The starting design is a 63-residue minibinder that rests its first helix, the loop after it and several strands against its target, a histidine phosphatase family protein from Bacillaceae.

Target: MEITFIRHGQGEHTLSLPESLQLEDPTLTEAGREQARSLSSVFDVTKDDLVVASPTRRTLQTASLIAGESGCRRVVHPLVSPRMFPQKQGAMTLPCDRMLDQETIGTEFPGFELGSGMDRNMWTSGINVLPHDEFAECADVFLRWTEEQGACHVYVVSHDGTITAYRERLRGETLSRAHFLSDAGWIRERFGQ

Starting binder: MTITLAELRKFADGVGRFSAEDLEKLEELEAQGEPDQATFEVDENTKDITYYVEGEEFIVFEY

Predicted starting complex, target first:
């Protein structure tokens, strides 16, 4: 099984650091949209593929641009939502990392199906501050879910910390913030067998 | 780059991700009345902001 993990394009929350981290619901910048469009040319997404997005505007926008007119199935899934990496005891989710609610997603991104196979409270709290063992269980649920979809190729549009945490799980390695993907960066990971 | 302690407090309260230890350090510095400013550096590769007081590392905030 192979997953292509993709970090979203440049978002508004990075333009005026540190204060911009307090923006709720940051959108892609114009540069971020161009980055995502360029990825559409790199990936030959077909109707038999699956594109999964984190439930944030910037990841849904990136995923929409990557999927383009391919006709592929598109799913929004809270198990690839923003994750703090490394975990810090007592820290809270950054305002820019709060998820969109399901109503907003349904209205503004109607082509995305809501992901399944987890507790509904994941749509509220996500994986941002989950302890390591609870995250590991969530990651295994998500990875098994992707295998059950029967897609030819799976693309997961997510965040630097989230992708790095999944890569640690898949490789059985300790990674650091030095391993974070850049804006619109991507990596292919294999698992199973 | 410079930031007043009042501005740093506002940021810390707004993001909610400063550790209890770092918040205590800020509170102690605020109680002293001076210095009333810090400097900071942003590293976009490692995604952290390092705050300095009187040239010494004071708080490292990872975002």
């Amino acid at each position: 099984m192979e997953i292509t993990f993709i970090r979203h394009g440049q978002g508004e929350h990075t333009l005026s650091l540190p204060e911009s981290l307090q923006l709720e619901d940051p959108t892609l910048t114009e540069a971020g949209r161009e980055q995502a469009r360029s990825l559409s040319s790199v990936f030959d997404v077909t109707k038999d593929d699956l594109v999964v997005a984190s439930p944030t505007r910037r990841t849904l926008q990136t995923a929409s641009l990557i999927a383009g007119e391919s006709g592929c199935r598109r799913v929004v899934h809270p198990l690839v939502s923003p994750r703090m990496f490394p975990q810090k005891q007592g820290a809270m989710t950054l305002p820019c990392d709060r998820m969109l609610d399901q109503e907003t997603i349904g209205t503004e991104f109607p082509g995305f199906e809501l992901g399944s196979g987890m507790d509904r409270n994941m749509w509220t709290s996500g994986i941002n501050v989950l302890p390591h063992d609870e995250f590991a269980e969530c990651a295994d649920v998500f990875l098994r879910w992707t295998e059950e979809q029967g897609a030819c190729h799976v693309y997961v549009v997510s965040h630097d910390g989230t992708i790095t945490a999944y890569r640690e799980r898949l490789r059985g390695e300790t990674l650091s913030r030095a391993h974070f993907l850049s804006d619109a960066g991507w990596i292919r990971e294999r698992f199973g067998q | 780059m410079t930031i007043t302690l009042a501005e740093l407090r506002k940021f810390a309260d707004g993001v909610g991700r400063f550790s209890a230890e770092d918040l205590e350090k800020l509170e102690e510095l605020e109680a002293q009345g001076e210095p009333d400013q810090a400097t900071f550096e942003v590293d976009e590769n490692t995604k952290d902001i390092t705050y300095y007081v009187e040239g010494e590392e004071f708080i490292v905030f990872e975002y």

All complexes here are computer models, and the binding outcomes drawn from them are predicted rather than measured.

Binder Phe11, Phe40, Val42, Ile49 and Tyr63 cover a nonpolar patch formed by target Leu17, Pro18 and Leu21. The binder loop carrying Gly16 and Arg17 lies along target Ala91, Met92 and Leu94, while binder Lys47 and Glu62 reach charged sites. Each round mutates the best design so far, called the incumbent, and only a predicted gain is carried forward.

Round 1 tries V15N/Y63F. Binder Val15, in the first helix, lies against target Gln22 and Leu94, and the terminal Tyr63 against target Leu17 and Leu21. The prediction is essentially unchanged, so the starting design stays. Asn15 only grazes the target, Phe63 meets target His13, Leu21, Leu94 and Cys96, and binder Gly16 loses its backbone hydrogen bond to target Met92. New and lost contacts may offset each other.

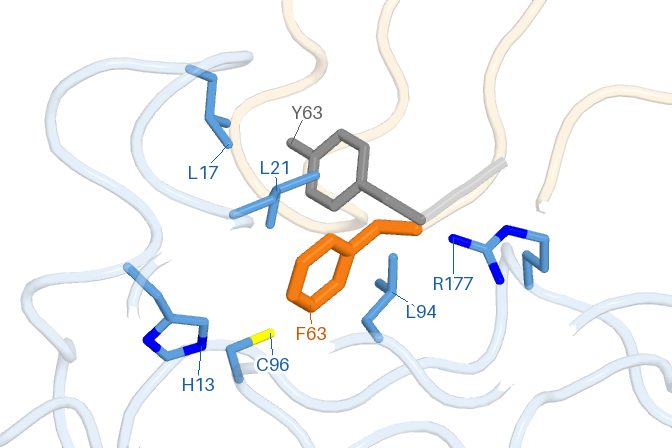
Y63F is shown near target His13, Leu17, Leu21 and Leu94, with the old side chain gray, the new one orange and target residues blue. Here and below, any dashes link polar atoms that lie close in one sampled model; the text counts only contacts that most of the models share.

Round 2 makes E62D in the fourth strand, where Glu62 touches target Arg177 and forms a salt bridge with target Lys88. The result is a predicted loss. The binder can no longer be placed reliably, so there are no new contacts to read. Aspartate keeps the charge but is one carbon shorter, which suggests that reach matters.

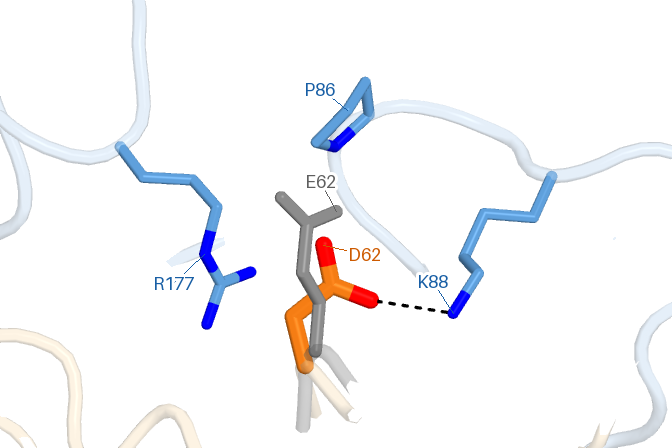
E62D is shown with target Pro86, Lys88 and Arg177.

In round 3, R17L replaces the loop arginine that lies against target Met84, Ala91 and Leu94. A predicted loss follows, with no dependable model of the complex. Those nonpolar neighbors might seem to suit leucine, but the site may need arginine's length or its polar tip.

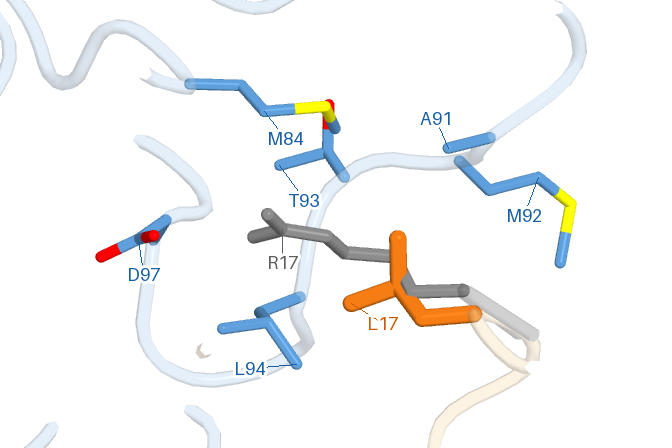
R17L appears beside target Met84, Ala91 and Leu94.

Round 4 tests K47W in the third strand. Lys47 pairs with target Asp160, touches target Phe180 and sits near the like charge of target Arg7, while its backbone hydrogen-bonds to target Arg177. This gives a predicted loss and an uncertain placement. A bulky, neutral ring probably fits poorly where a flexible, charged chain lay.

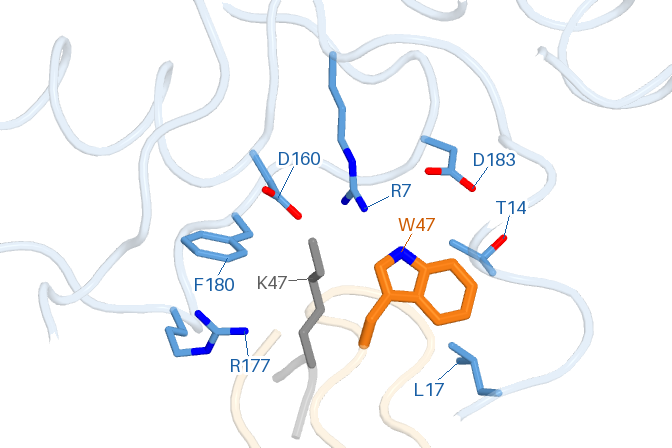
K47W is drawn among target Arg7, Asp160, Arg177 and Phe180.

Round 5 brings F61I to the fourth strand, where Phe61 only brushes target Leu21 and Leu94. The prediction holds level, and the mutation is dropped. Ile61 skims target Lys88, whose salt bridge passes from binder Glu62 to binder Asp22, perhaps an even trade.

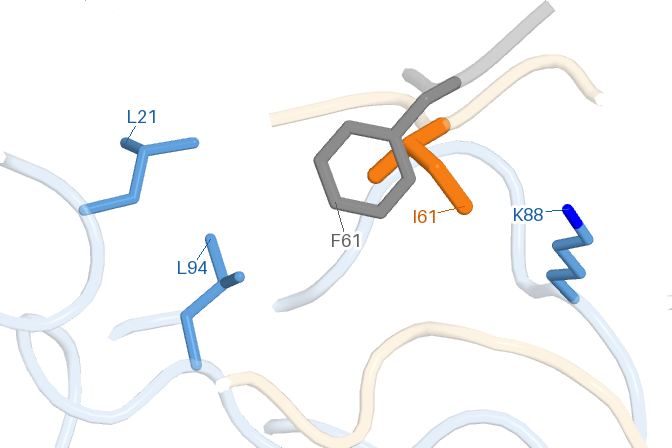
F61I is shown with target Leu21, Lys88 and Leu94.

Round 6, R17I, returns to the arginine resting on target Met84, Ala91 and Leu94. It yields a predicted loss, and no trustworthy bound arrangement emerges. Leucine and isoleucine fare alike, so a shorter, purely nonpolar chain seems unable to do arginine's job.

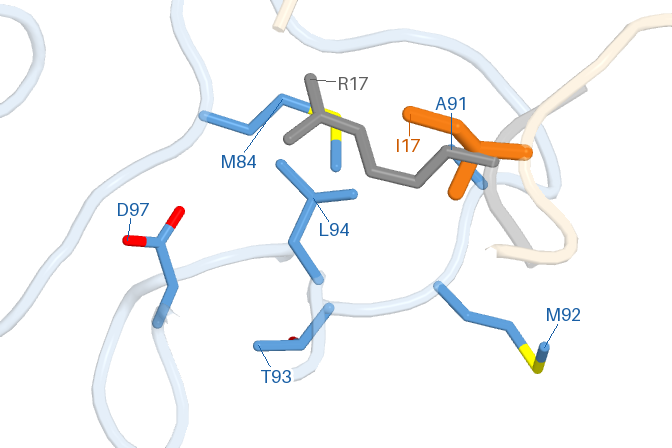
R17I appears beside target Met84, Ala91 and Leu94.

In round 7, G14L adds a side chain to the first helix, where Gly14 has only glancing contact with target Gln22 and Pro95. There is no appreciable predicted change. Leu14 hardly engages those same residues, so its bulk apparently finds nothing to fill.

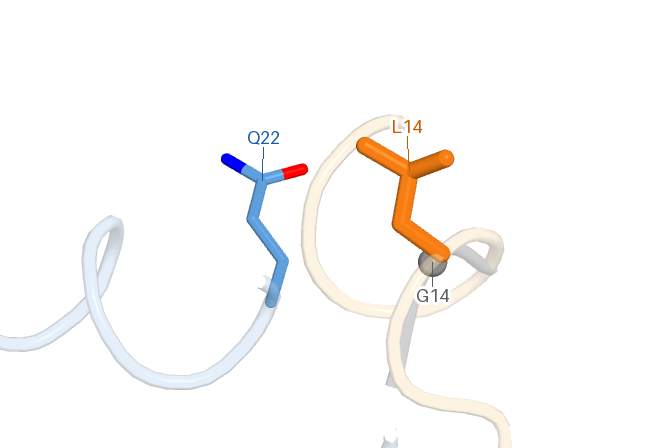
G14L is shown near target Gln22.

Round 8 applies G16L to the loop glycine whose backbone hydrogen-bonds to that of target Met92. The outcome is a predicted tie. Leu16 keeps the bond and adds packing against the methionine, and binder Thr46 meets target Arg177. The backbone interaction probably matters more here than the side chain.

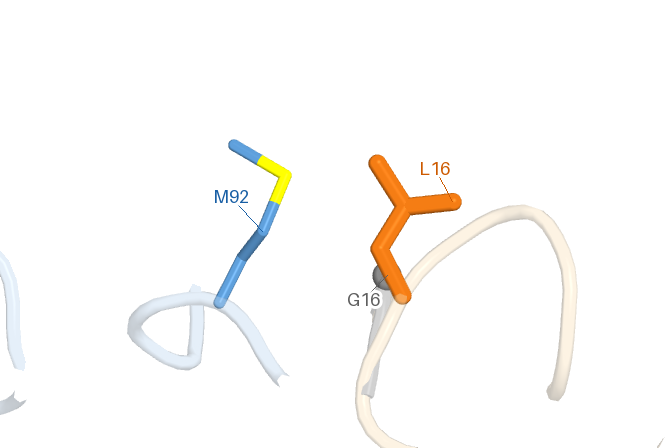
G16L is drawn next to target Met92.

Round 9 tries K47H at the lysine that bridges to target Asp160 and lies against target Phe180. A predicted loss results, with the binder's position unresolved. Histidine is much smaller than tryptophan, so bulk alone is an unlikely explanation. Both lack lysine's flexibility and dependable positive charge.

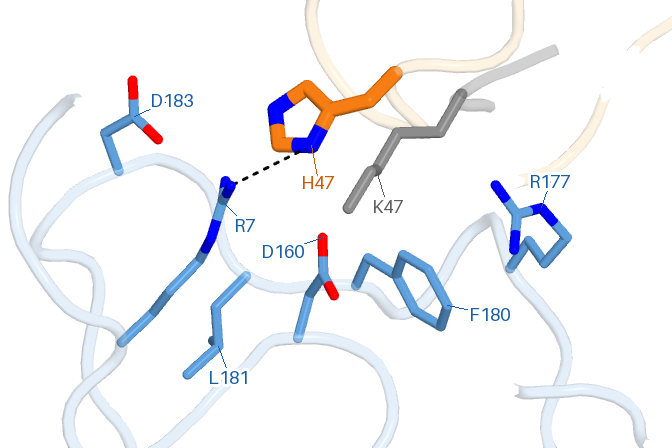
K47H is drawn among target Arg7, Asp160, Arg177 and Phe180.

Round 10 makes E62V, changing the glutamate that contacts target Lys88 and Arg177. The predicted loss is large, and the model offers no reliable contacts. Aspartate gives up length, whereas valine gives up both length and charge, which may explain the steeper drop.

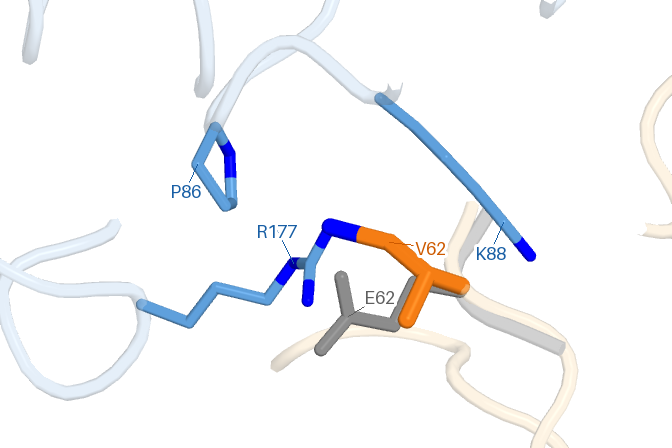
E62V is shown with target Pro86, Lys88 and Arg177.

In round 11, E7R reverses a charge in the first helix, where Glu7 has no lasting contact with the target. This is a predicted gain, and the mutant becomes the incumbent. Binder Arg7 forms a salt bridge with target Glu19, which binder Phe11 now touches too, and binder Thr46 settles against target Arg177. The likely benefit is an attractive partner for a target carboxylate that previously had another acid nearby.

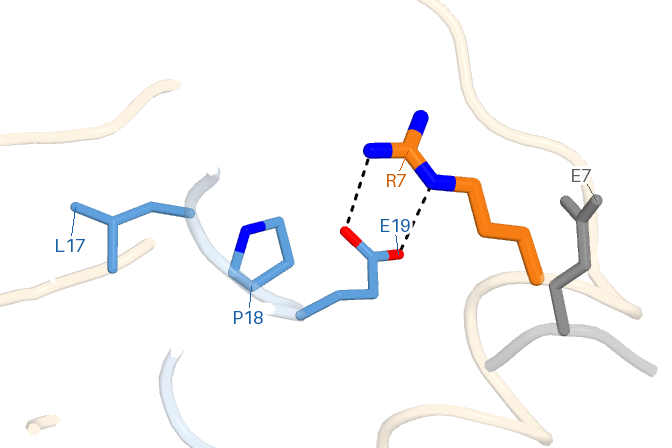
E7R appears with target Leu17, Pro18 and Glu19.

Round 12 tests R7Y on that design, replacing the arginine paired with target Glu19. The change brings a predicted loss. Tyr7 hydrogen-bonds to the glutamate and lies against it, but binder Phe11 loses contact with target Glu19 and Leu21. A neutral hydrogen bond seems a poor substitute for the charge pair.

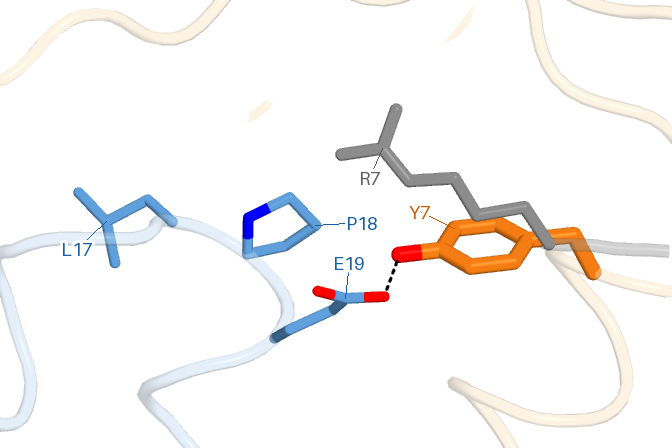
R7Y appears with target Leu17, Pro18 and Glu19.

Round 13 makes Y63F alone, removing the hydroxyl from the ring that covers target Leu17 and Leu21. A large predicted loss follows. The ring keeps target Leu21 but trades Leu17 for His13 and Leu94, and binder Thr46 loses its backbone hydrogen bond to target Arg177. The hydroxyl may help position the ring. However, the same mutation was tolerated alongside V15N before E7R, so its cost appears to depend on context, in a way the contacts do not settle.

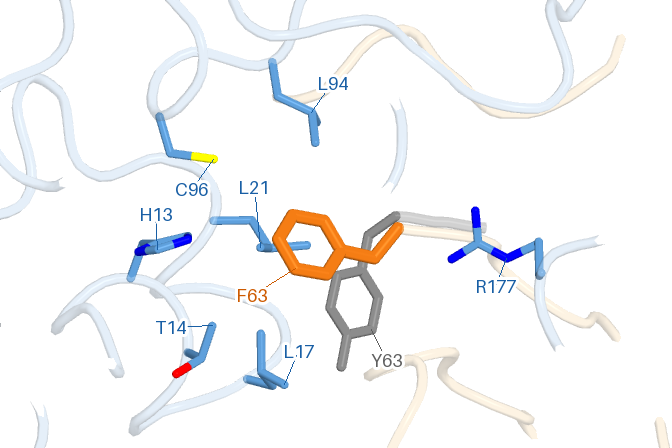
Y63F is shown near target His13, Leu17, Leu21 and Leu94.

In round 14, D22E lengthens Asp22, a second-helix residue with no persistent target contact in the incumbent. The result is a predicted gain, and D22E joins E7R. Glu22 takes over the salt bridge to target Lys88 from binder Glu62, and the backbone of binder Arg17 gains a hydrogen bond to the same lysine. The extra carbon probably brings the carboxylate within easy reach. Since Glu62 can surrender that bridge, its value may lie partly in its contact with target Arg177.

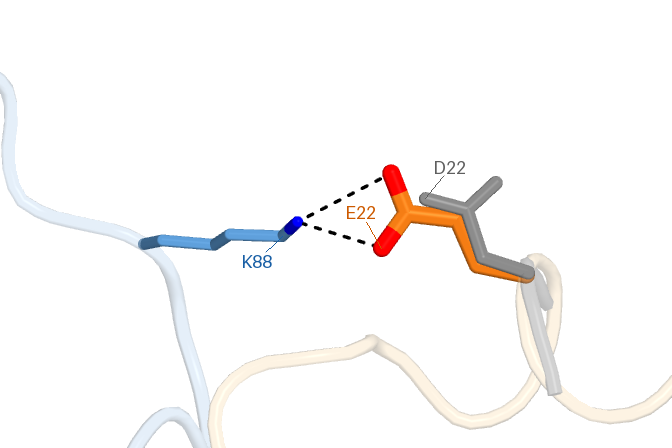
D22E is drawn next to target Lys88.

Round 15 combines S19D/Y51F. Binder Ser19, in a loop, grazes target Lys88, and binder Tyr51, in the third strand, grazes target Pro18. Together they give a large predicted gain, and both enter the incumbent. Asp19 now sits against the lysine and Phe51 against the proline. Binder Arg17 also hydrogen-bonds to target Asn128, and binder Phe40 reaches target Leu17. Negative charge near lysine and a less polar ring near proline are both plausible benefits, but their shares cannot be separated.

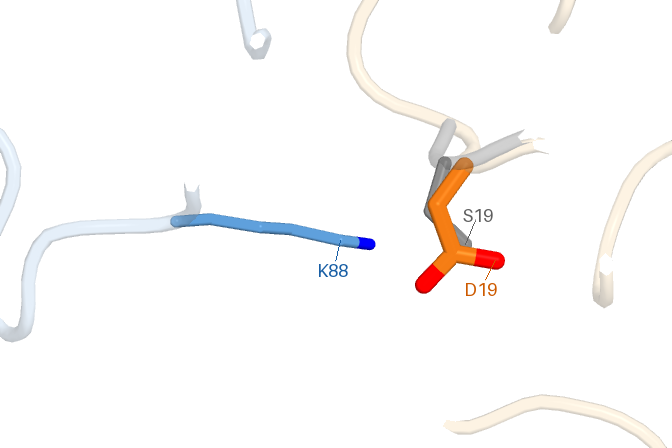
S19D is drawn next to target Lys88.

Round 16 tries T46K in a loop, where Thr46 touches target Arg177 and hydrogen-bonds to it through the backbone. Predicted binding stays about the same, so threonine remains. Lys46 keeps both interactions and adds target Ala178, but binder Asp48 loses its salt bridge to target Arg177, possibly cancelling any benefit.

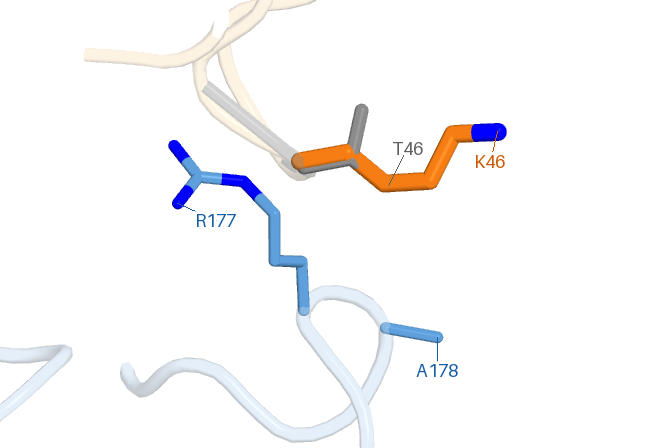
T46K is shown with target Arg177 and Ala178.

Round 17 pairs K10R/F51Y. Binder Lys10, in the first helix, scarcely reaches target Gln22, while binder Phe51 rests on target Pro18. The pair produces a predicted loss. Arg10 remains peripheral, Tyr51 draws back from the proline, and binder Ile3, Phe11 and Phe40 lose contact with target Pro18, Gln22 and Leu17, respectively. The restored hydroxyl may disturb this nonpolar cluster, although K10R could also contribute.

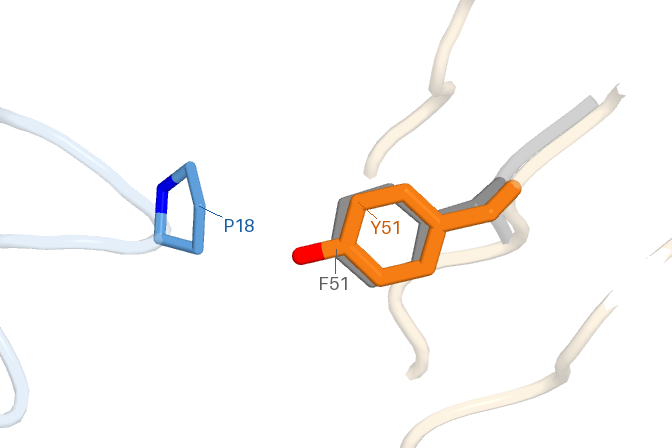
F51Y appears beside target Pro18.

Round 18 places F40P in the second strand, where Phe40 covers target Leu17 and Pro18. The outcome is a large predicted loss. Pro40 makes no sustained contact with the target, and binder Lys47 loses its backbone hydrogen bond to target Arg177. Proline removes the aromatic surface and lacks a backbone NH for strand pairing, so it may damage both packing and sheet.

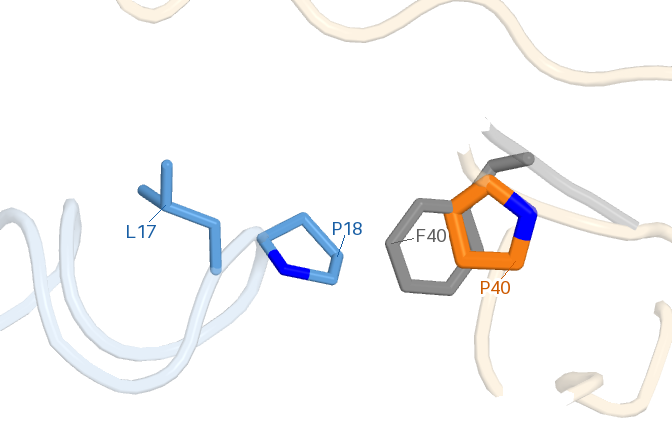
F40P is shown with target Leu17 and Pro18.

The best design overall comes from round 15 and carries E7R/S19D/D22E/Y51F. It shows a large predicted gain over the start, with a confidently modeled interface.

Final binder: MTITLARLRKFADGVGRFDAEELEKLEELEAQGEPDQATFEVDENTKDITFYVEGEEFIVFEY

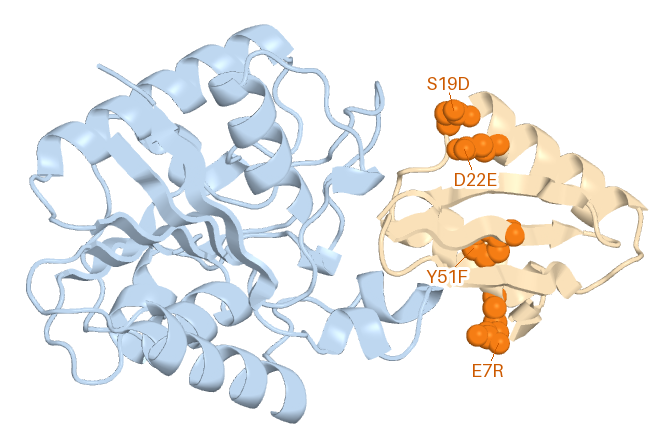
The whole final complex has the target in pale blue and the binder in pale orange, with side chains that differ from the start as orange spheres.

Against this target, the predictions favor nonpolar cover for Leu17, Pro18 and Leu21, supplied by binder Ile3, Phe11, Phe40, Val42, Ile49, Phe51, Phe61 and Tyr63. Around that patch they favor complementary charges: arginine at binder position 7 for target Glu19, glutamate at 22 and perhaps aspartate at 19 for target Lys88, and binder Asp48 and Glu62 beside target Arg177. They also prefer long, flexible, basic residues at binder positions 17 and 47. Arg17 lies along target Met84, Ala91 and Leu94 while making hydrogen bonds, and Lys47 meets target Phe180, although its initial bridge to target Asp160 is absent from the final model. Backbone hydrogen bonds to target Met92 and Arg177 complete the interface.

The predictions argue against branched nonpolar residues at binder position 17, rings at 47, shorter side chains at 62, proline at 40 and tyrosine in place of arginine at 7. Tyrosine is the safer choice at 63, and phenylalanine probably so at 51. Extra bulk at 14, 16 or 46 brings no clear predicted benefit.